Substitutions in a nanobody directed at a Bacillales stress responsive protein

The target is a stress responsive protein from Bacillales, with the sequence: MNTSNIKHMVVFKLHGGKNNANAEQFLKISEEELTTIPGVEQFEVLRQVSAKADYDYGFSMVFANQAAYEAYNNHPVHTQYVAERWMKEVSSFQEIDFQIFE

The starting binder is a nanobody, numbered sequentially along its chain: QWQLVESGGGLVQAGGSLRLSCTASGFLLRKADTGWYRQTAGNEREWVAIITPDGRTDYADSVKGRFTISRDNAKNTVYLQMNSLKPEDTAVYYCAALFLKDSWSFHWGQGTPVTVSS

Modelled complex:
Amino acid sequence: MNTSNIKHMVVFKLHGGKNNANAEQFLKISEEELTTIPGVEQFEVLRQVSAKADYDYGFSMVFANQAAYEAYNNHPVHTQYVAERWMKEVSSFQEIDFQIFE
Amino acid sequence: QWQLVESGGGLVQAGGSLRLSCTASGFLLRKADTGWYRQTAGNEREWVAIITPDGRTDYADSVKGRFTISRDNAKNTVYLQMNSLKPEDTAVYYCAALFLKDSWSFHWGQGTPVTVSS
């Protein structure tokens, strides 16, 4: 990962929290759909291991630069995924974007 | 600052109707996915309805045919028309919006209570 790459992270809870019977399906489908979008690299599905945090899951991915990130956000697969899945199943989330310092 | 304000809740008899409003300031609802959610005591919020920037709508099975979501872009307001209300529709109703360009989390309103008496 070089200094122009963007690490896009989201941490979230699902309705029903960790006891959500559909959580594994949501995570699997999210990975399957979002990784079809051009420019998505190093996609990871993450589980929370800290007792101090309020989010249960996360996604992490890398984009080559700001333009690739914006193309991802505007891609029809992404906008459909947000409306059809994210808005319905996610109860709270926070997006966090990083680049290598320096 | 971004703000969402719900209104229109109240007490209504079963079979009755209410129209909820969600007005935004600081951002445009026409550029956001906007949803209505509801919460009963002791439970988590549940999704009720969504309207997309391009006007597509979808509904939870429990409200299909009875509730209609719509948007008035000139007033920057999303509505939930609730018809044929049932006691199980009693909840606090929230709107939330997400627009991808400038949003880092859900934007929630304060909620508007709806009570449906039998």
């Amino acid at each position: 990962m070089n200094t122009s790459n963007i690490k896009h992270m989201v941490v979230f809870k699902l309705h029903g929290g960790k006891n959500n019977a559909n959580a594994e399906q949501f995570l699997k489908i999210s990975e399957e759909e979002l990784t079809t979008i051009p420019g998505v690299e190093q996609f990871e599905v993450l589980r929370q291991v800290s007792a101090k945090a309020d989010y249960d899951y996360g996604f992490s991915m890398v984009f080559a630069n700001q333009a690739a990130y914006e193309a991802y956000n505007n891609h029809p697969v992404h906008t459909q995924y947000v409306a059809e899945r994210w808005m319905k199943e996610v109860s709270s989330f926070q997006e966090i974007d990083f680049q290598i310092f320096e | 600052q971004w703000q969402l304000v719900e209104s229109g809740g109240g007490l209504v008899q079963a079979g009755g109707s209410l129209r909820l409003s969600c007005t935004a300031s600081g951002f445009l609802l026409r550029k956001a996915d906007t949803g209505w959610y509801r919460q009963t005591a002791g439970n988590e919020r549940e999704w009720v309805a969504i309207i997309t920037p391009d006007g597509r709508t979808d509904y939870a099975d429990s409200v299909k045919g009875r509730f209609t979501i719509s948007r008035d872009n000139a007033k920057n307001t999303v509505y939930l028309q609730m018809n044929s209300l049932k006691p199980e529709d009693t909840a606090v109703y929230y709107c939330a919006a997400l627009f991808l360009k400038d949003s880092w989390s859900f934007h929630w309103g304060q909620g508007t209570p709806v009570t449906v008496s039998s």

All structures and binding outcomes here come from prediction, and none has been measured.

The first variant carries T52W, in CDR2 of the binder, where Thr52 only grazes Ala83 on a target helix. When introduced into this binder, T52W is predicted to impair binding severely, and the starting design remains the incumbent, the best design so far. The variant cannot be placed on the target with confidence, so its contacts are unknown. An indole ring may simply be too large for the space beside the helix.

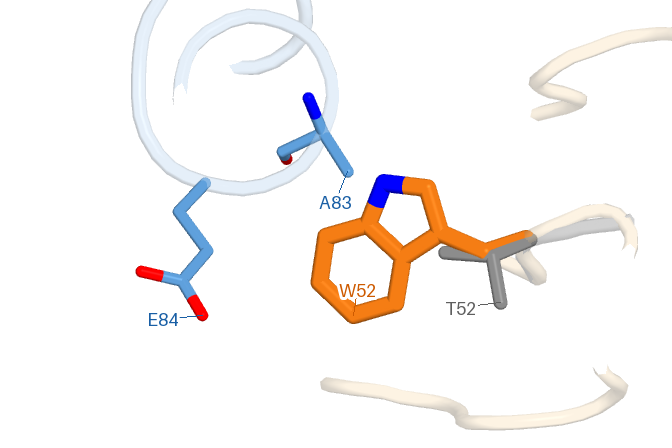
T52W is shown near target Ala83 and Glu84, with the variant laid onto the starting design's pose, the old side chain in gray, the new one in orange and target residues in blue. These views use one predicted model apiece and draw its polar contacts as dashes; the description keeps to bonds found in a majority of the models.

In CDR1, D33F replaces an aspartate that rests against target Ala83 and Met87. With this substitution, predicted binding improves greatly, and the variant becomes the incumbent. Phe33 keeps both contacts and extends along the helix to target Thr79 and Val82. Elsewhere, binder Trp104 gains contact with target Gln94 and binder Ser105 hydrogen-bonds to the backbone of target Phe93, while binder Arg56 loses its salt bridge to target Glu84. The likely benefit is that a broad nonpolar ring now covers a largely nonpolar surface, where a carboxylate is costly to bury.

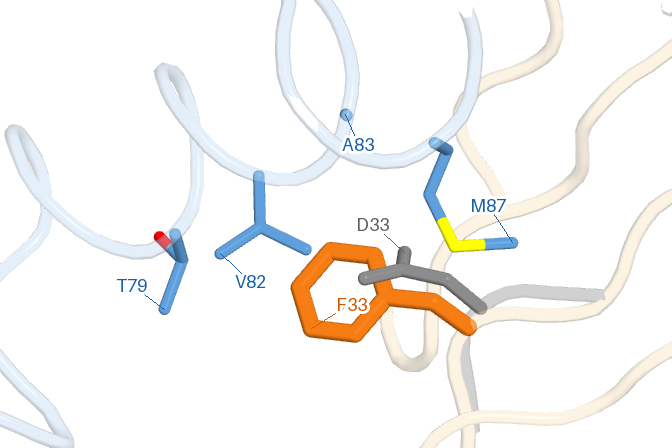
D33F is shown with target Thr79, Val82, Ala83 and Met87.

The CDR3 substitution L98Y alters a leucine lying against target Met87 and Phe93. There is reason to expect that it makes binding neither stronger nor weaker, and Leu98 stays. The tyrosine retains Phe93, trades Met87 for target Val82 and forms a hydrogen bond to target Glu95, while binder Leu100 loses contact with target His78. The gains and losses appear to cancel.

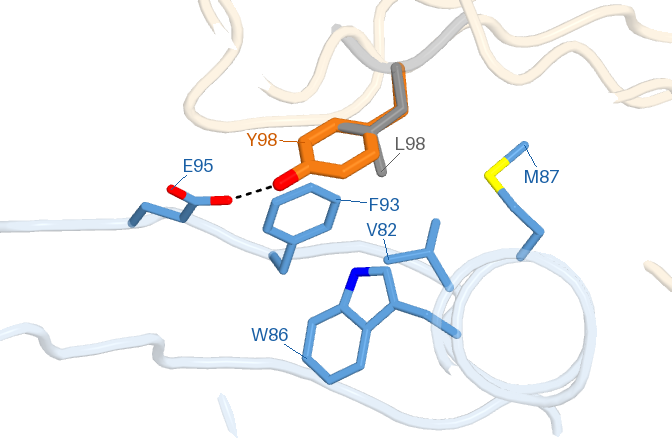
L98Y is shown with target Val82, Trp86, Met87, Phe93 and Glu95.

G35L adds a side chain in CDR1, where glycine makes only glancing contact with target Met87. Evaluated in the model, the substitution hurts binding badly and is dropped. Leu35 does lie against target Met87 and Lys88, and binder Tyr37 now meets target His15. However, the hydrogen bonds from binder Arg45 to target His15 and from binder Ser105 to target Phe93 disappear, as does the contact of binder Trp104 with target Gln94. The added bulk probably disturbs the seating of the whole binding face.

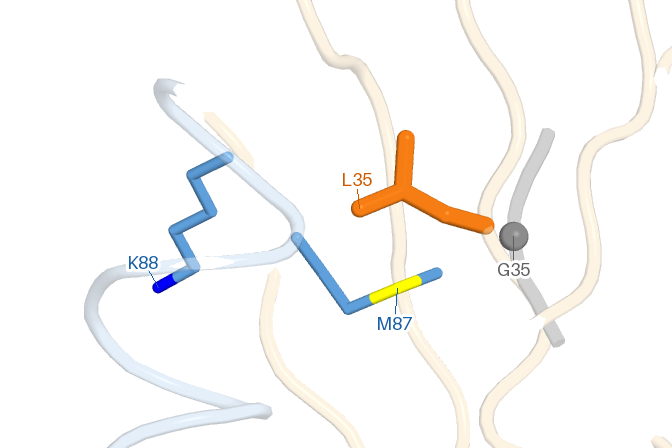
G35L is shown with target Met87 and Lys88.

S105T changes the CDR3 serine that hydrogen-bonds to the backbone of target Phe93. Introduced into the incumbent, it has no appreciable effect on predicted binding and is not kept. Thr105 makes the same bond, presumably because it preserves the hydroxyl group, and its extra methyl seems to matter little.

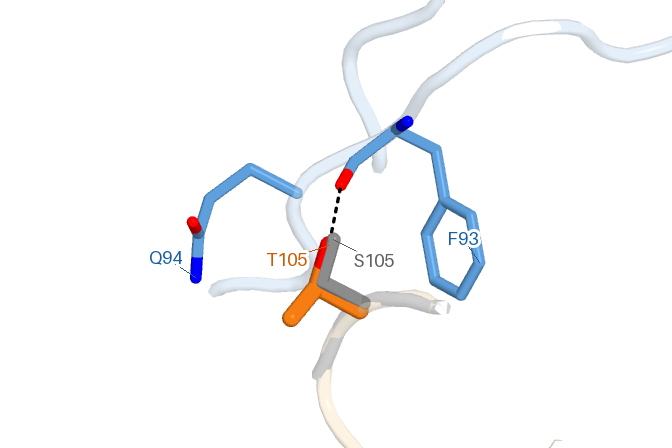
S105T is shown with target Phe93 and Gln94.

F33I returns to the CDR1 phenylalanine that spans target Thr79, Val82, Ala83 and Met87. In this case predicted binding suffers greatly, so Phe33 stays. Ile33 holds the rest of the patch but no longer reaches Thr79. Binder Ile50, Leu100 and Trp104 also lose their packing against target Met87, His78 and Gln94, respectively, although binder Glu44 gains packing and a hydrogen bond with target His15. Since aspartate and isoleucine both fall well short of phenylalanine, the site seems to reward the reach and flat face of the ring as well as its hydrophobicity.

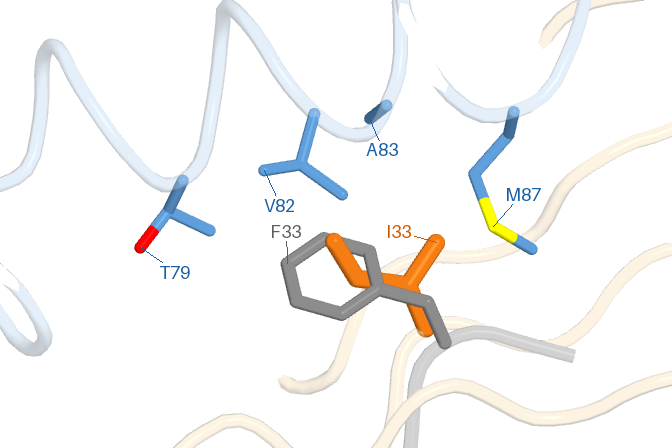
F33I is shown with target Thr79, Val82, Ala83 and Met87.

In CDR2, R56Y replaces an arginine that only brushes target Gln80 in the incumbent. The expectation is that binding stays about as strong as before, and Arg56 is retained. Tyr56 makes similarly slight contact with target Ala83, and binder Ile50 loses its packing against target Met87. Neither side chain appears engaged enough for its chemistry to count for much.

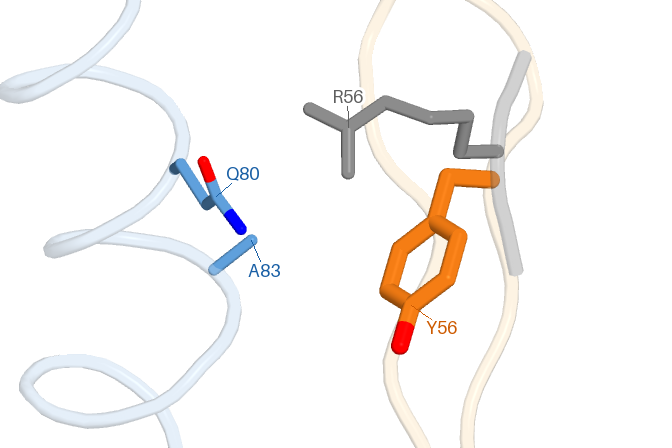
R56Y is shown with target Gln80 and Ala83.

G35R puts a long, charged side chain in place of the CDR1 glycine that just reaches target Met87. When evaluated, it hurts predicted binding, and the incumbent stands. Arg35 lies against Met87 and hydrogen-bonds to the target backbone at Met87, Val90 and Ser91. Binder Tyr37 loses its own bond to the Met87 backbone, and binder Arg45 exchanges its backbone hydrogen bond to target His15 for a packing contact. Flexibility and new polar bonds may explain why arginine costs less than leucine, but both seem to displace interactions that glycine leaves intact.

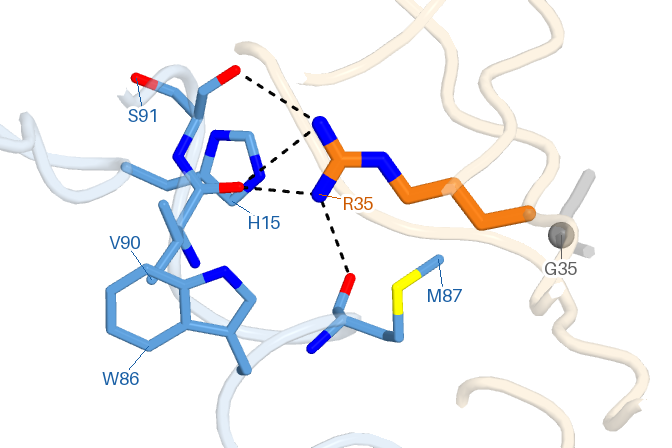
G35R is shown with target His15, Trp86, Met87, Val90 and Ser91.

D54S removes the charge from a CDR2 aspartate that has no persistent contact with the target. Placed in this binder, it leaves computed binding essentially unchanged and is not carried forward. Ser54 finds no partner either, which suggests that the position lies outside the working interface.

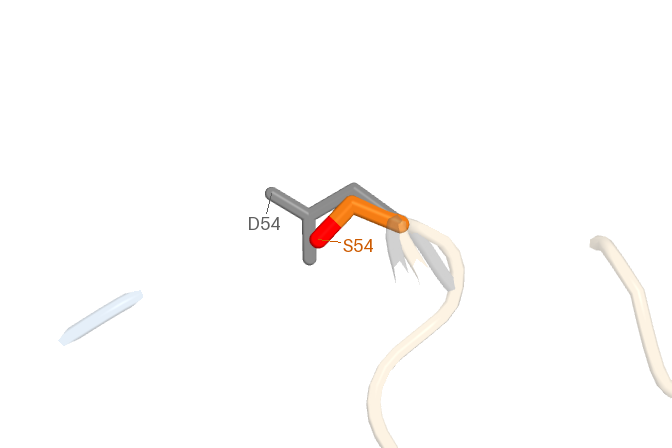
D54S is shown with no target residue close enough to be drawn.

F106N replaces a CDR3 phenylalanine nestled against target Met87, Val90, Ser91 and Phe93, where a helix gives way to a strand. Here modelled binding suffers heavily, and Phe106 is kept. Asn106 touches only Phe93. Binder Leu98 also loses target Met87, and binder Leu100 loses both its backbone hydrogen bond to target Asn73 and its contact with target His78, while binder Glu44 gains contact with target His15. A small polar amide probably cannot fill the space that the ring occupies.

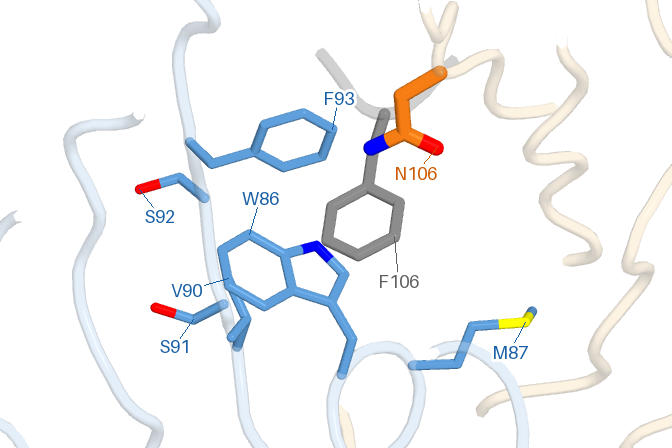
F106N is shown with target Trp86, Met87, Val90, Ser91, Ser92 and Phe93.

W104S shortens a CDR3 residue whose indole leans on target Gln94 and whose backbone hydrogen-bonds to that of target Glu95. There is reason to expect stronger binding from this variant, which becomes the incumbent and carries D33F+W104S. Ser104 preserves the backbone pairing, hydrogen-bonds to Gln94 and sits against Glu95, although binder Ser105 loses its bond to target Phe93. A small hydroxyl side chain plausibly suits this polar stretch of strand better than a bulky aromatic one.

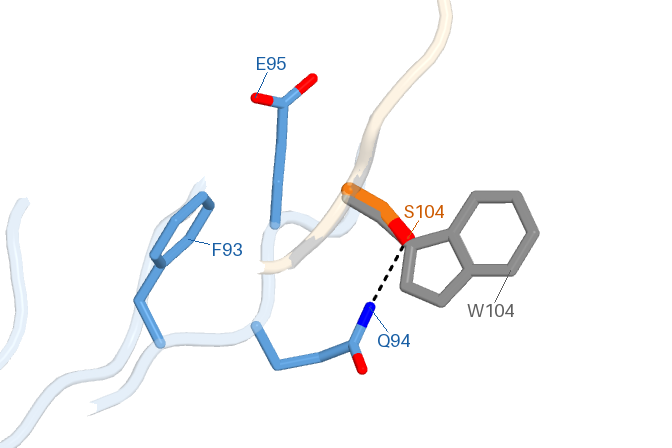
W104S is shown with target Phe93, Gln94 and Glu95.

F106N is next made in the new incumbent, where Phe106 still contacts target Met87, Val90, Ser91 and Phe93. Evaluation predicts that it hurts binding severely, and it is set aside. The asparagine again retains only Phe93, but this time no contacts are lost elsewhere. The ring's own packing is therefore the likely main source of its value.

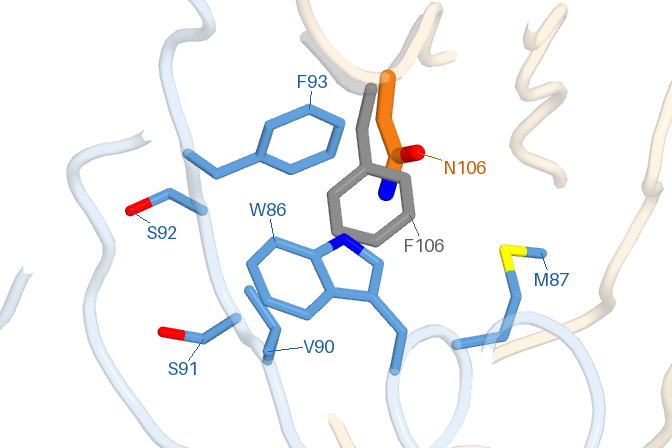
F106N is shown in the D33F+W104S background with target Trp86, Met87, Val90, Ser91, Ser92 and Phe93.

F99D exchanges a CDR3 phenylalanine that makes no lasting contact with the target for an aspartate. When introduced, it is predicted to improve binding, and the incumbent becomes D33F+W104S+F99D. Asp99 has no regular target partner either. Binder Glu44 gains packing against target Gly16 and binder Ser104 loses packing against target Glu95, but these shifts do not explain the result. An indirect effect on the shape or solvation of the loop is possible.

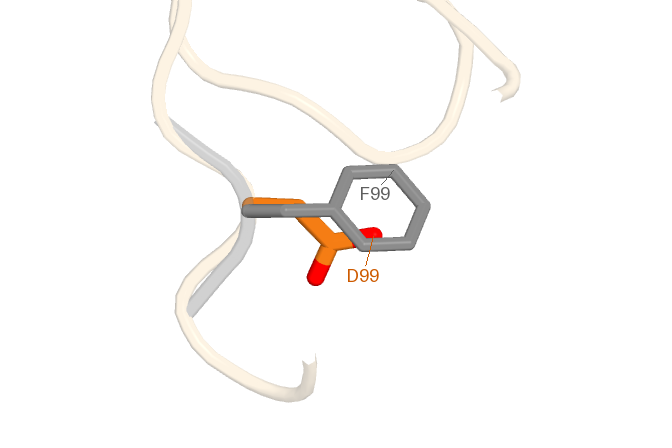
F99D is shown with no target residue near enough to appear.

S104T adds a methyl group to the CDR3 serine that hydrogen-bonds to target Gln94 through both side chain and backbone, and pairs with the backbone of target Glu95. Predicted binding is largely unaffected, so Ser104 remains. Thr104 keeps all these bonds and also rests against Glu95. The similar showing of serine and threonine supports the inference that a small hydroxyl-bearing residue is what fits here.

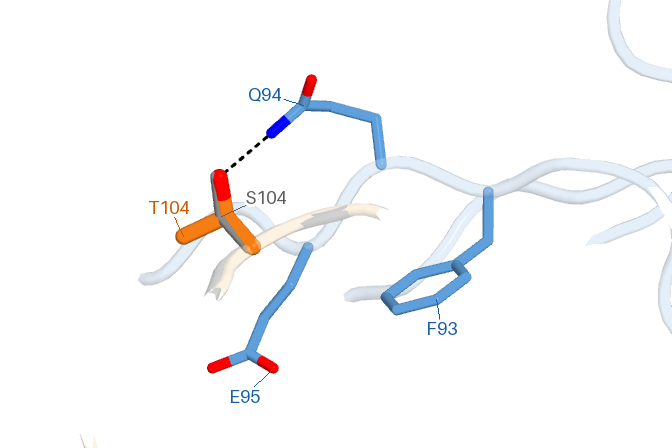
S104T is shown with target Phe93, Gln94 and Glu95.

F106N is also made alongside Asp99, in a binder whose Phe106 touches target Trp86 as well as Met87, Val90, Ser91 and Phe93. It is expected to make binding weaker, and the incumbent is unchanged. Asn106 once more holds only Phe93, and binder Glu44 loses its contact with target Gly16. The penalty is smaller than in the earlier backgrounds, for reasons the contacts do not reveal, but lost nonpolar packing remains its probable cause.

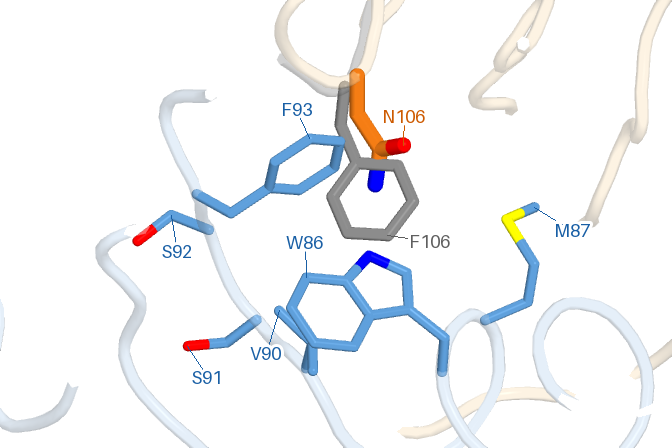
F106N is shown in the D33F+W104S+F99D background with target Trp86, Met87, Val90, Ser91, Ser92 and Phe93.

In CDR2, D58I replaces an aspartate that forms a salt bridge with target Lys88. As evaluated in the model, it neither helps nor hurts binding and is not adopted. Ile58 settles against target Ala83, and binder Arg56 regains its salt bridge to target Glu84. These contacts may make up for the lost ion pair, or that pair may contribute little, as is common for salt bridges exposed to water.

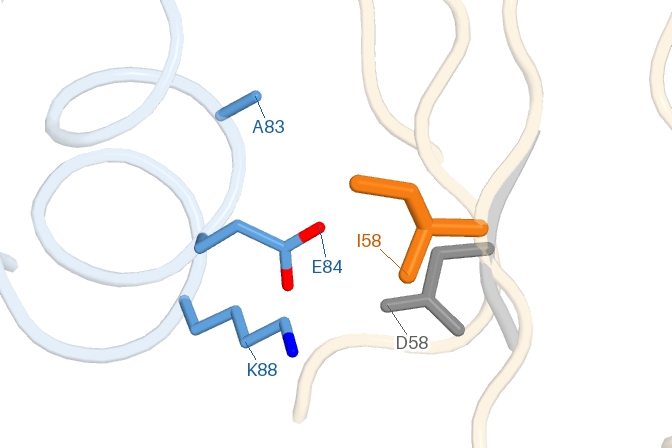
D58I is shown with target Ala83, Glu84 and Lys88.

S103N alters a CDR3 serine that only skims target Glu95. Introduced into this binder, it has little or no predicted effect on binding, and Ser103 stays. Asn103 is just as loosely associated with Glu95, although binder Ser104 regains its packing against that residue. One small polar side chain seems to serve as well as the other at this margin of the interface.

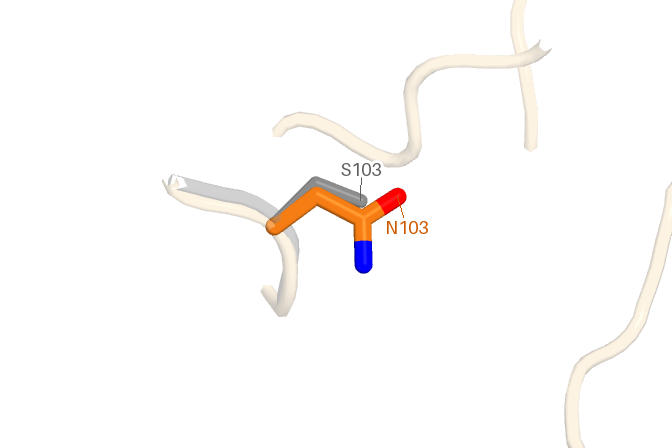
S103N is shown with no target residue within drawing range.

The best design overall carries D33F+W104S+F99D. It is predicted to bind far better than the starting design, and its interface is modelled with confidence.

Its sequence is: QWQLVESGGGLVQAGGSLRLSCTASGFLLRKAFTGWYRQTAGNEREWVAIITPDGRTDYADSVKGRFTISRDNAKNTVYLQMNSLKPEDTAVYYCAALDLKDSSSFHWGQGTPVTVSS

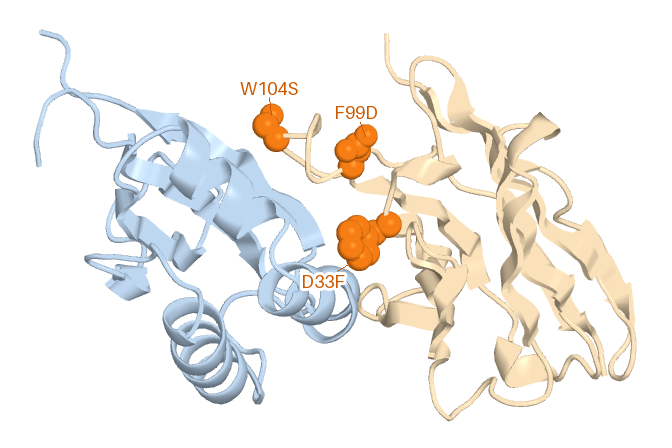
The whole final complex is shown with the target in pale blue, the binder in pale orange and the side chains that differ from the start as orange spheres.

Against this target, the predictions favor a binder that covers the nonpolar surface around target Met87 with aromatic rings. Binder Phe33 lies along the target helix from Thr79 to Met87, and binder Phe106 covers the stretch from target Trp86 to Phe93. Binder Leu98 and Leu100 extend this packing, and tyrosine is tolerated at position 98. Beside target Gln94 and Glu95 the preference turns polar, with serine or threonine at binder position 104 adding a side-chain hydrogen bond to the backbone pairing. Aspartate is favored over phenylalanine at binder position 99, with no direct contact to account for it. Framework residues Tyr37, Glu44, Arg45 and Trp47, along with Ile50 of CDR2, also meet the target, but no variant tests them.

The predictions disfavor aspartate or isoleucine at binder position 33 and asparagine at 106. They also disfavor added bulk where a small residue already lies close to the target, as with leucine or arginine for binder Gly35 and, with less structural certainty, tryptophan for binder Thr52. Binder positions 54, 56, 58, 103 and 105 each accept the substitution tried with little change in predicted binding.